The binder covers a surface of a metal-sulfur cluster assembly factor that is made mostly of loops, with a few helical residues, and mixes acidic, small polar and hydrophobic side chains. The binder itself is a helical miniprotein of 67 residues.

Target sequence: MITKKKIIEALKEVVDPELGLNVIDLGLIYDIKVEKEKVFVKMTLTSSFCPMSQFLVNEVENKIKEIGAKDVKVQVVFKPPWSPERMSKKARKLLGFK

Starting binder sequence: DRRERYRRRARRYERAFVARYRRNGAVRSAFARLMRGEALSDRERRAYEQYRRDKRLFIRLIARLLQ

Backbone model:
Amino acid sequence: MITKKKIIEALKEVVDPELGLNVIDLGLIYDIKVEKEKVFVKMTLTSSFCPMSQFLVNEVENKIKEIGAKDVKVQVVFKPPWSPERMSKKARKLLGFK
Amino acid sequence: DRRERYRRRARRYERAFVARYRRNGAVRSAFARLMRGEALSDRERRAYEQYRRDKRLFIRLIARLLQ
């Protein structure tokens, strides 16, 4: 059974190559909706210019499929805009601020 | 309000960062090679590392606006 909790744990393995931190710790995942084996993800990026954006979206989709999802939709949004306060304490420490 | 002041100032930092790298061929080439799992030239590696340093700096700068 696919749950939001399983998806979150799986997505901790998806690393943003521009920063070297995972998408959960960066606070890039805004929403996850699960309907049986269908998953919808709403996510953002740390800036409007992100040359690795499609790669990152594909990695999110692929990771969720790896845990058993049959249909995964990933929507990239910029409202609300991302901010550093969405980062975990661990991620802030690694980037050198509190 | 404080939230809007943050967004306005953060957009200025973001625009400066984007302007520096948007048309940088070595950075774009480096990311294209990384997506294909290919090795980077010395020039591409230097550009990629500088990009990452500047992006971390950009994030630290906008984080300061929230404090």
């Amino acid at each position: 059974m696919i749950t939001k909790k399983k998806i979150i744990e799986a997505l901790k393995e998806v690393v943003d190559p521009e920063l070297g931190l995972n998408v959960i710790d960066l606070g890039l995942i805004y929403d996850i909706k699960v309907e049986k084996e269908k998953v919808f993800v709403k996510m953002t990026l740390t800036s409007s210019f992100c040359p690795m954006s499609q790669f990152l979206v594909n990695e999110v989709e692929n990771k969720i499929k790896e845990i058993g999802a049959k249909d995964v939709k990933v929507q990239v949004v910029f409202k609300p805009p991302w901010s550093p306060e969405r980062m975990s304490k661990k991620a802030r420490k690694l980037l050198g601020f509190k | 309000d404080r939230r809007e002041r943050y967004r306005r100032r953060a957009r200025r930092y973001e625009r400066a960062f984007v302007a520096r790298y948007r048309r940088n061929g070595a950075v774009r080439s480096a990311f294209a090679r990384l997506m294909r799992g290919e090795a980077l030239s010395d020039r591409e590696r230097r550009a990629y590392e500088q990009y990452r340093r500047d992006k971390r700096l950009f994030i630290r700068l906008i984080a300061r606006l929230l404090q």

All structures here are modeled rather than measured, so every effect on binding is a prediction. Each trial mutates the parent sequence, meaning the best design so far. Residues belong to the binder unless identified as the target's.

## Trial 1

Problem: What do F17L, V18I and Y21H, all in helix 1, do to the starting design?

Solution: The variant comes out far behind in the prediction and is dropped. Ile18 rests on target Phe49 as valine did, Leu17 loses a faint touch on target Ser47, and position 21 moves from grazing target Phe49 to packing on Pro51. Tyr6, Arg7 and Glu14 all lose packing contacts, suggesting that helix 1 sits less well.

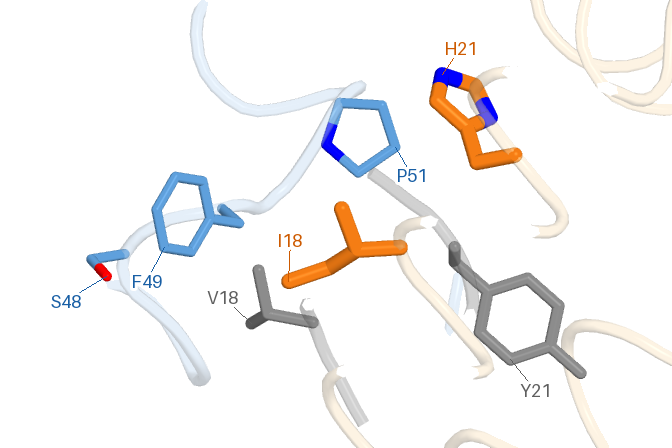
V18I and Y21H beside target Ser48, Phe49 and Pro51, with old side chains gray, new ones orange and target residues blue. Dashes in these pictures mark polar contacts in a single prediction; some don't hold up in repeat predictions, and the text doesn't count them.

## Trial 2

Problem: How does the design respond to Y21R in helix 1 and R60E in helix 3?

Solution: Predicted binding is greatly reduced, so the parent sequence stays. Arg21 finds no steady partner. Arg60 donated a hydrogen bond to the backbone of target Leu95, which a glutamate side chain cannot do, and Glu60 leans on target Phe97 instead. Helix 1 sheds the same packing as in trial 1.

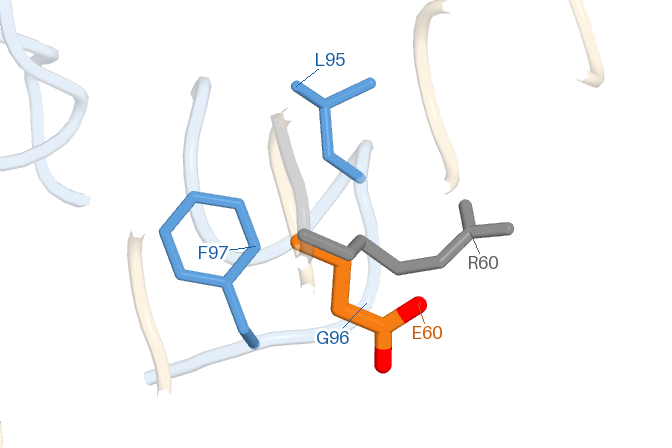
R60E with target Leu95, Gly96 and Phe97.

## Trial 3

Problem: What follows from E4A and Y21H in helix 1 with Y48W in helix 3?

Solution: This variant comes out ahead in the prediction and becomes the parent sequence. Tyr48 hydrogen-bonded to the backbone of target Pro17, whereas the broader tryptophan ring lies against both Pro17 and Glu18. Arg52 also gains hydrogen bonds to the backbone of those target residues. Position 4 stays out of contact and position 21 still only brushes target Phe49, so Trp48 is the likeliest contributor, though it is not tested alone.

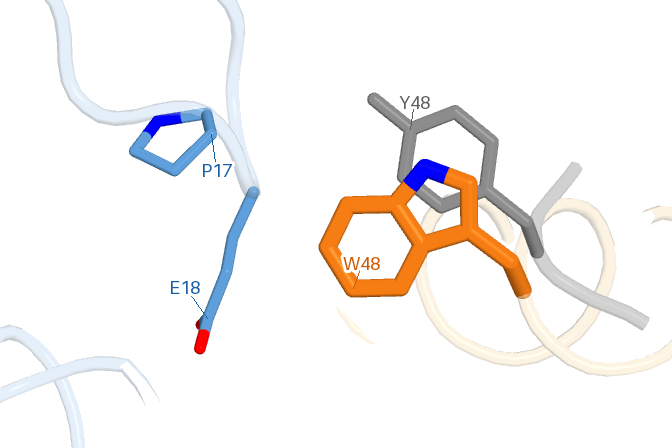
Y48W with target Pro17 and Glu18.

## Trial 4

Problem: What happens with H21I in helix 1 plus Y51R and R52W in helix 3?

Solution: The variant is predicted to bind far more weakly and is discarded. It cannot be placed reliably on the target, so only the old contacts offer clues. His21 contributed little contact, but Tyr51 hydrogen-bonded to target Glu18 and packed on Glu18 and Phe49, while Arg52 held the backbone of target Pro17 and Glu18. Disturbing both partners of this acidic loop may explain the result.

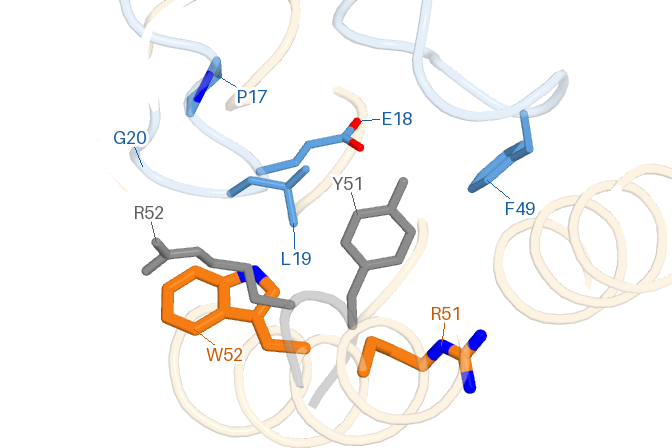
R52W and Y51R, overlaid on the parent's pose, near target Pro17, Glu18 and Phe49.

## Trial 5

Problem: Where do M35E in helix 2 and K55H and L66A in helix 3 leave the design?

Solution: It comes out behind in the prediction, and the parent sequence stands. Met35 packed on target Met52 and Phe55, which the charged Glu35 only skims. His55 keeps a hydrogen bond to target Thr46 and packing on Leu19, but replaces lysine's salt bridge to target Glu18 with a hydrogen bond. Ala66 no longer reaches target Pro84 and Glu85. Any of these could contribute.

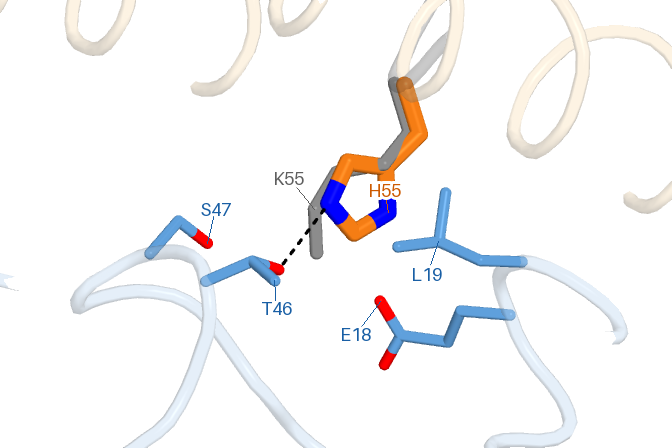
K55H with target Glu18, Leu19 and Thr46.

## Trial 6

Problem: What is the effect of E14H in helix 1 with R52N and I62V in helix 3?

Solution: Predicted binding is sharply reduced, no dependable pose emerges, and the mutations are dropped. Glu14 packed on target Ser47 and hydrogen-bonded to the side chain and backbone of Ser48, an arrangement histidine may not reproduce. Asparagine lacks Arg52's reach toward target Pro17 and Glu18, and valine trims a side chain that rested on target Pro84.

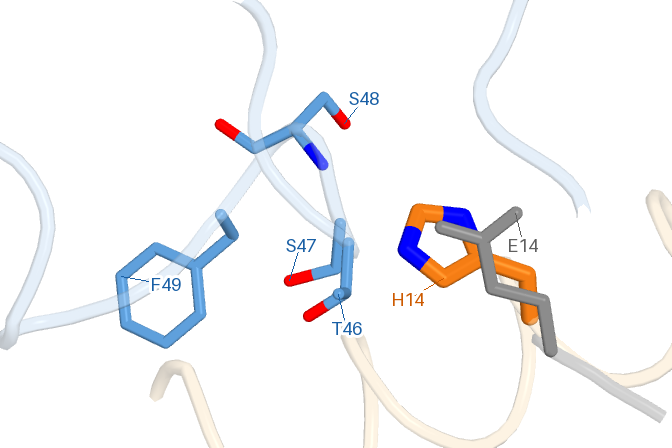
E14H with target Ser47, Ser48 and Phe49.

## Trial 7

Problem: How do E14D in helix 1, Y51V in helix 3 and the C-terminal Q67T fare?

Solution: They come out far behind in the prediction and are not kept. The binder's placement is uncertain. Aspartate preserves Glu14's charge but may be too short to reach target Ser48. Valine has neither the hydroxyl nor the ring that Tyr51 offered target Glu18 and Phe49. Gln67 only grazed target Phe97 and Lys98, making it a less likely cause.

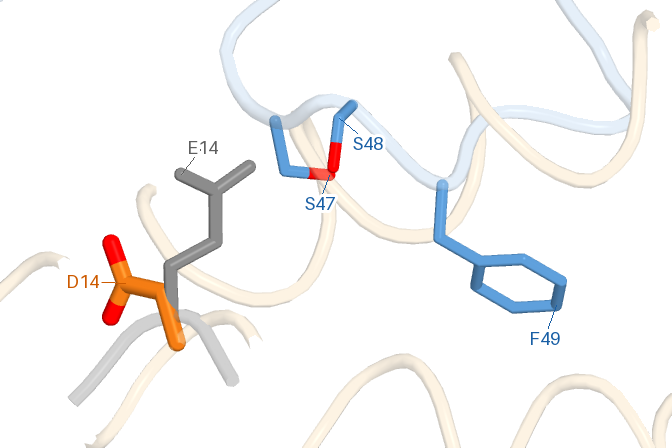
E14D, overlaid on the parent's pose, near target Ser47, Ser48 and Phe49.

## Trial 8

Problem: What comes of Y6H, R28F and I59L, one in each helix?

Solution: The variant is predicted to bind much more weakly and is set aside. Phe28 creates packing on target Phe49 and Pro51, but His6 loses tyrosine's contact with target Ser83. Leu59 keeps isoleucine's contacts with target Leu19, Trp82 and Phe97 while losing Leu95. Met35 and Leu66 also give up some packing, so the added aromatic contact apparently cannot offset the losses.

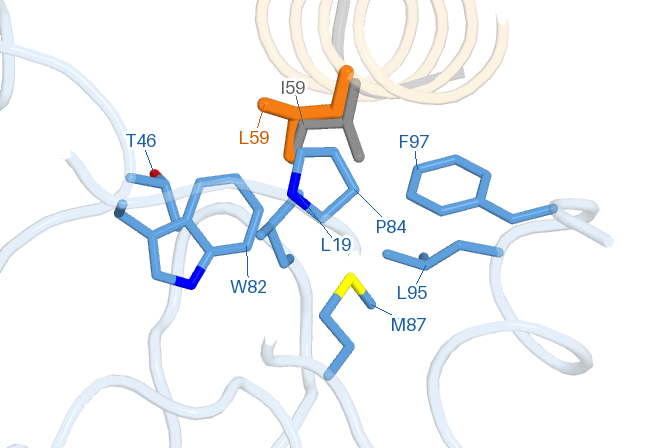
I59L among target Leu19, Trp82, Leu95 and Phe97.

## Trial 9

Problem: What results from R23H in a loop and M35N in helix 2?

Solution: Predicted binding is improved, and both mutations enter the parent sequence. Position 23 has no steady target contact before or after. Asn35 gives up methionine's packing on target Phe55, keeps that on Met52 and hydrogen-bonds to the backbone of target Pro51. Leu34 now packs on target Met52 too. A small, neutral hydrogen-bond donor seems to suit this spot, although R23H may share the credit.

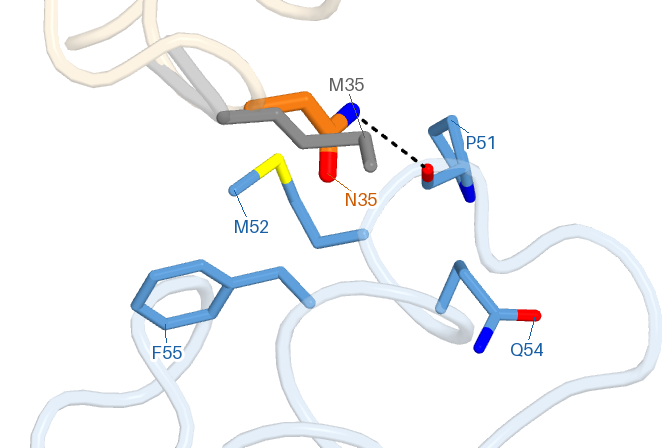
M35N with target Pro51, Met52 and Phe55.

## Trial 10

Problem: How does the binder take Y6W and E14L in helix 1, R52E in helix 3 and the terminal Q67Y?

Solution: It comes out far behind in the prediction, with no trustworthy pose, and the parent sequence remains. Leucine's side chain cannot form Glu14's hydrogen bonds to target Ser48, and Glu52 would bring negative charge toward target Glu18. These seem likelier causes than enlarging Tyr6, which lay on target Ser83, or Gln67, which was hardly in contact.

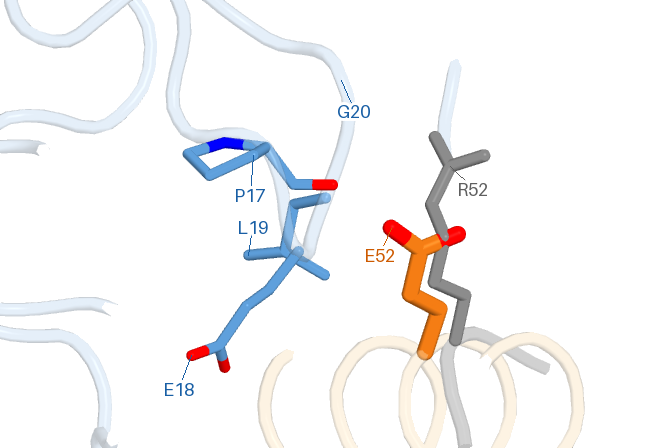
R52E, overlaid on the parent's pose, near target Pro17, Glu18 and Leu19.

## Trial 11

Problem: What do R3N, L66N and Q67Y, near the ends of the chain, do?

Solution: Predicted binding is heavily reduced, and none is retained. Asn3 loses arginine's salt bridge to target Glu85. Asn66 hydrogen-bonds to that glutamate but gives up leucine's packing on it and on target Pro84. Tyr67 just brushes target Lys98, and Ile59 slips off target Leu95. The new hydrogen bond appears to be poor compensation.

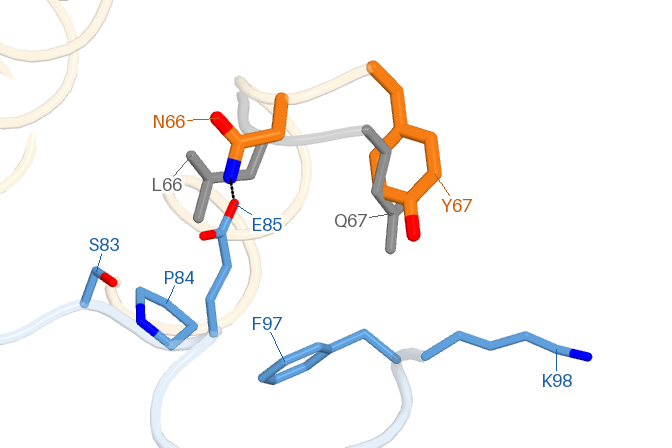
L66N and Q67Y with target Pro84, Glu85 and Lys98.

## Trial 12

Problem: What is predicted for G25R, R28N, S29A and R33K, all in helix 2?

Solution: The variant is predicted to bind more tightly and takes over as the parent sequence. None of these positions touches the target steadily before or after, so contacts do not explain the gain. Arginine and alanine favor helices more than glycine and serine do, and a steadier helix 2 is one possibility.

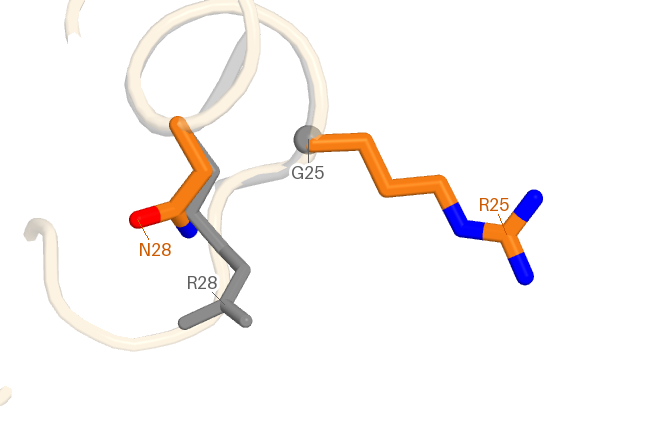
G25R and R28N, with no target residue close enough to be drawn.

## Trial 13

Problem: What happens when N35E in helix 2 joins Y51R and R52K in helix 3 and the terminal Q67M?

Solution: The variant is predicted to bind far more weakly, has no reliable placement and is rejected. Glutamate cannot donate the hydrogen bonds that Asn35 made in the parent to the backbone of target Pro51 and Phe55. Positions 51 and 52 are both positively charged, yet charge alone may not replace the fit of tyrosine and arginine around target Glu18. Gln67 merely grazed target Lys98.

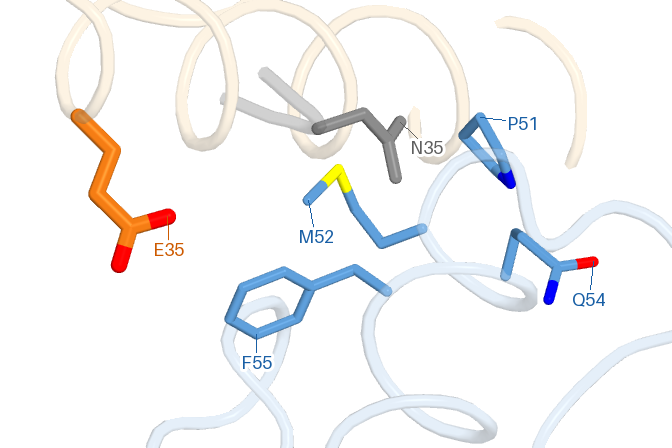
N35E, overlaid on the parent's pose, near target Pro51, Met52 and Phe55.

## Trial 14

Problem: How do R56Y, R60K and A63L, along helix 3, compare with the parent sequence?

Solution: They come out far behind in the prediction and are left out. Tyr56 keeps the packing on target Leu95 and adds a hydrogen bond to the backbone of target Leu94, while Lys60 trades arginine's hydrogen bond to Leu95 for packing. Leu63 adds target Arg92 to alanine's partners, Pro84 and Phe97. Meanwhile Ile59 loses target Phe97, Tyr6 loses target Ser83 and Glu14 loses a hydrogen bond to target Ser48, so the extra bulk may shift the whole binder.

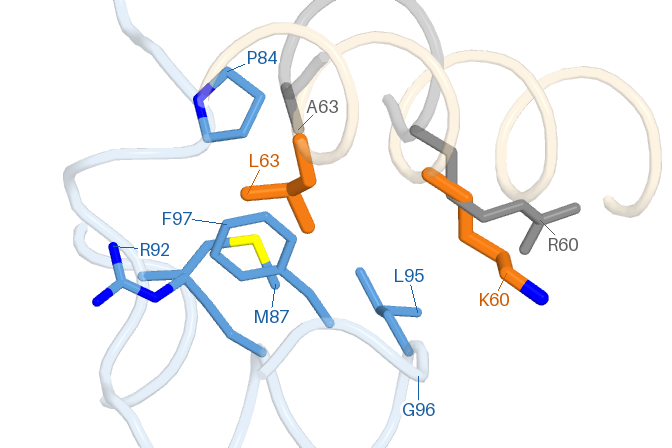
A63L and R60K with target Pro84, Arg92, Leu95 and Phe97.

## Trial 15

Problem: What follows from L34V in helix 2 with W48I, I62M and L66F in helix 3?

Solution: Predicted binding is greatly reduced, leaving the parent sequence in place. Val34 still meets target Met52, Met62 still meets target Pro84, and Phe66 extends its packing to target Ser83. Ile48, however, loses tryptophan's hold on target Pro17, Glu18 and Met52, and Asn35 loses its hydrogen bond to target Pro51. The missing ring is a plausible cause.

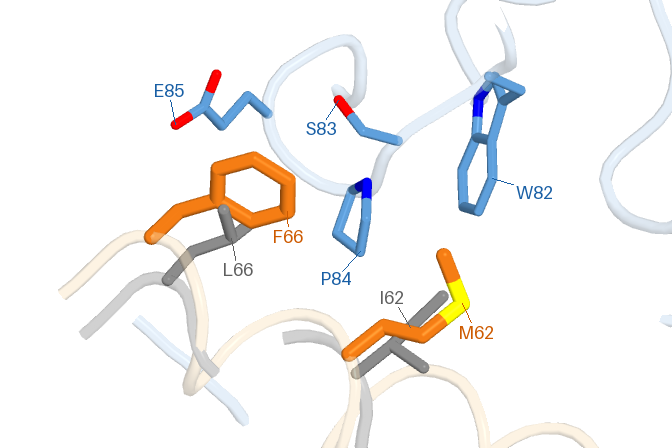
L66F and I62M with target Ser83, Pro84 and Glu85.

## Trial 16

Problem: What is the outcome of V18I in helix 1, N35A and R36N in helix 2, and W48F in helix 3?

Solution: The variant comes out behind in the prediction and is not adopted. Position 18 keeps its packing on target Phe49, and position 36 stays out of contact. Ala35 lacks asparagine's hydrogen bonds and only skims target Met52 and Phe55, while Phe48 barely reaches target Pro17. Smaller side chains at 35 and 48 probably loosen the fit.

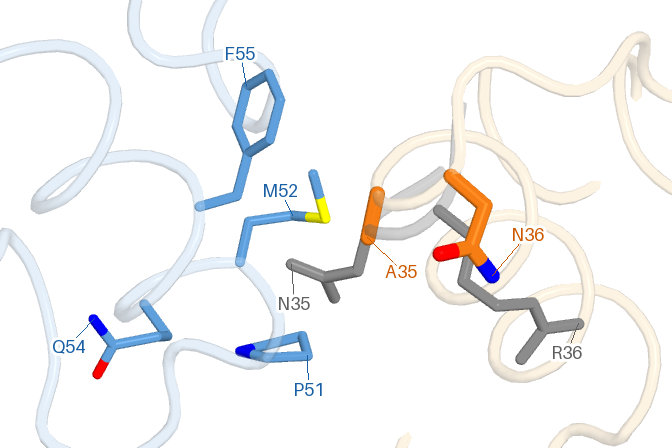
N35A and R36N with target Pro51, Met52 and Phe55.

## What this target wants

The best design is the one from trial 12, which also carries the mutations of trials 3 and 9. It comes out far ahead of the start in the prediction, with a confidently modeled interface.

Final binder sequence: DRRARYRRRARRYERAFVARHRHNRAVNAAFAKLNRGEALSDRERRAWEQYRRDKRLFIRLIARLLQ

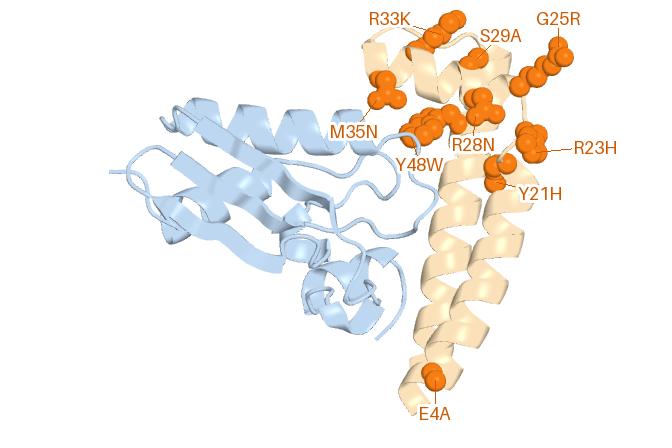
The final complex, with the target pale blue, the binder pale orange and side chains that differ from the start as orange spheres.

Because mutations always came in groups, preferences at single positions are inferences. The predictions favor surrounding the target's Glu18 loop with a broad ring at 48 (tryptophan), a hydrogen-bonding aromatic at 51 (tyrosine) and long cations at 52 (arginine) and 55 (lysine). They also favor glutamate at 14 for target Ser48, asparagine at 35 for the backbone of target Pro51 and Phe55, and arginine at 60 for the backbone of target Leu95.

Hydrophobic side chains complete the modeled interface. Val18, Phe31 and Leu34 cover the target's Phe49, Pro51 and Met52 patch, Ile59 sits among target Leu19, Trp82, Leu95 and Phe97, and Ile62, a small Ala63 and Leu66 gather around target Pro84.

Above all, the predictions argue against disturbing Glu14, Tyr51 and Arg52: every variant that replaced two of them lacked a reliable pose. They also disfavor glutamate at 35 or 60, a smaller residue at 48, and bulky substitutions that add local contacts at the expense of established ones.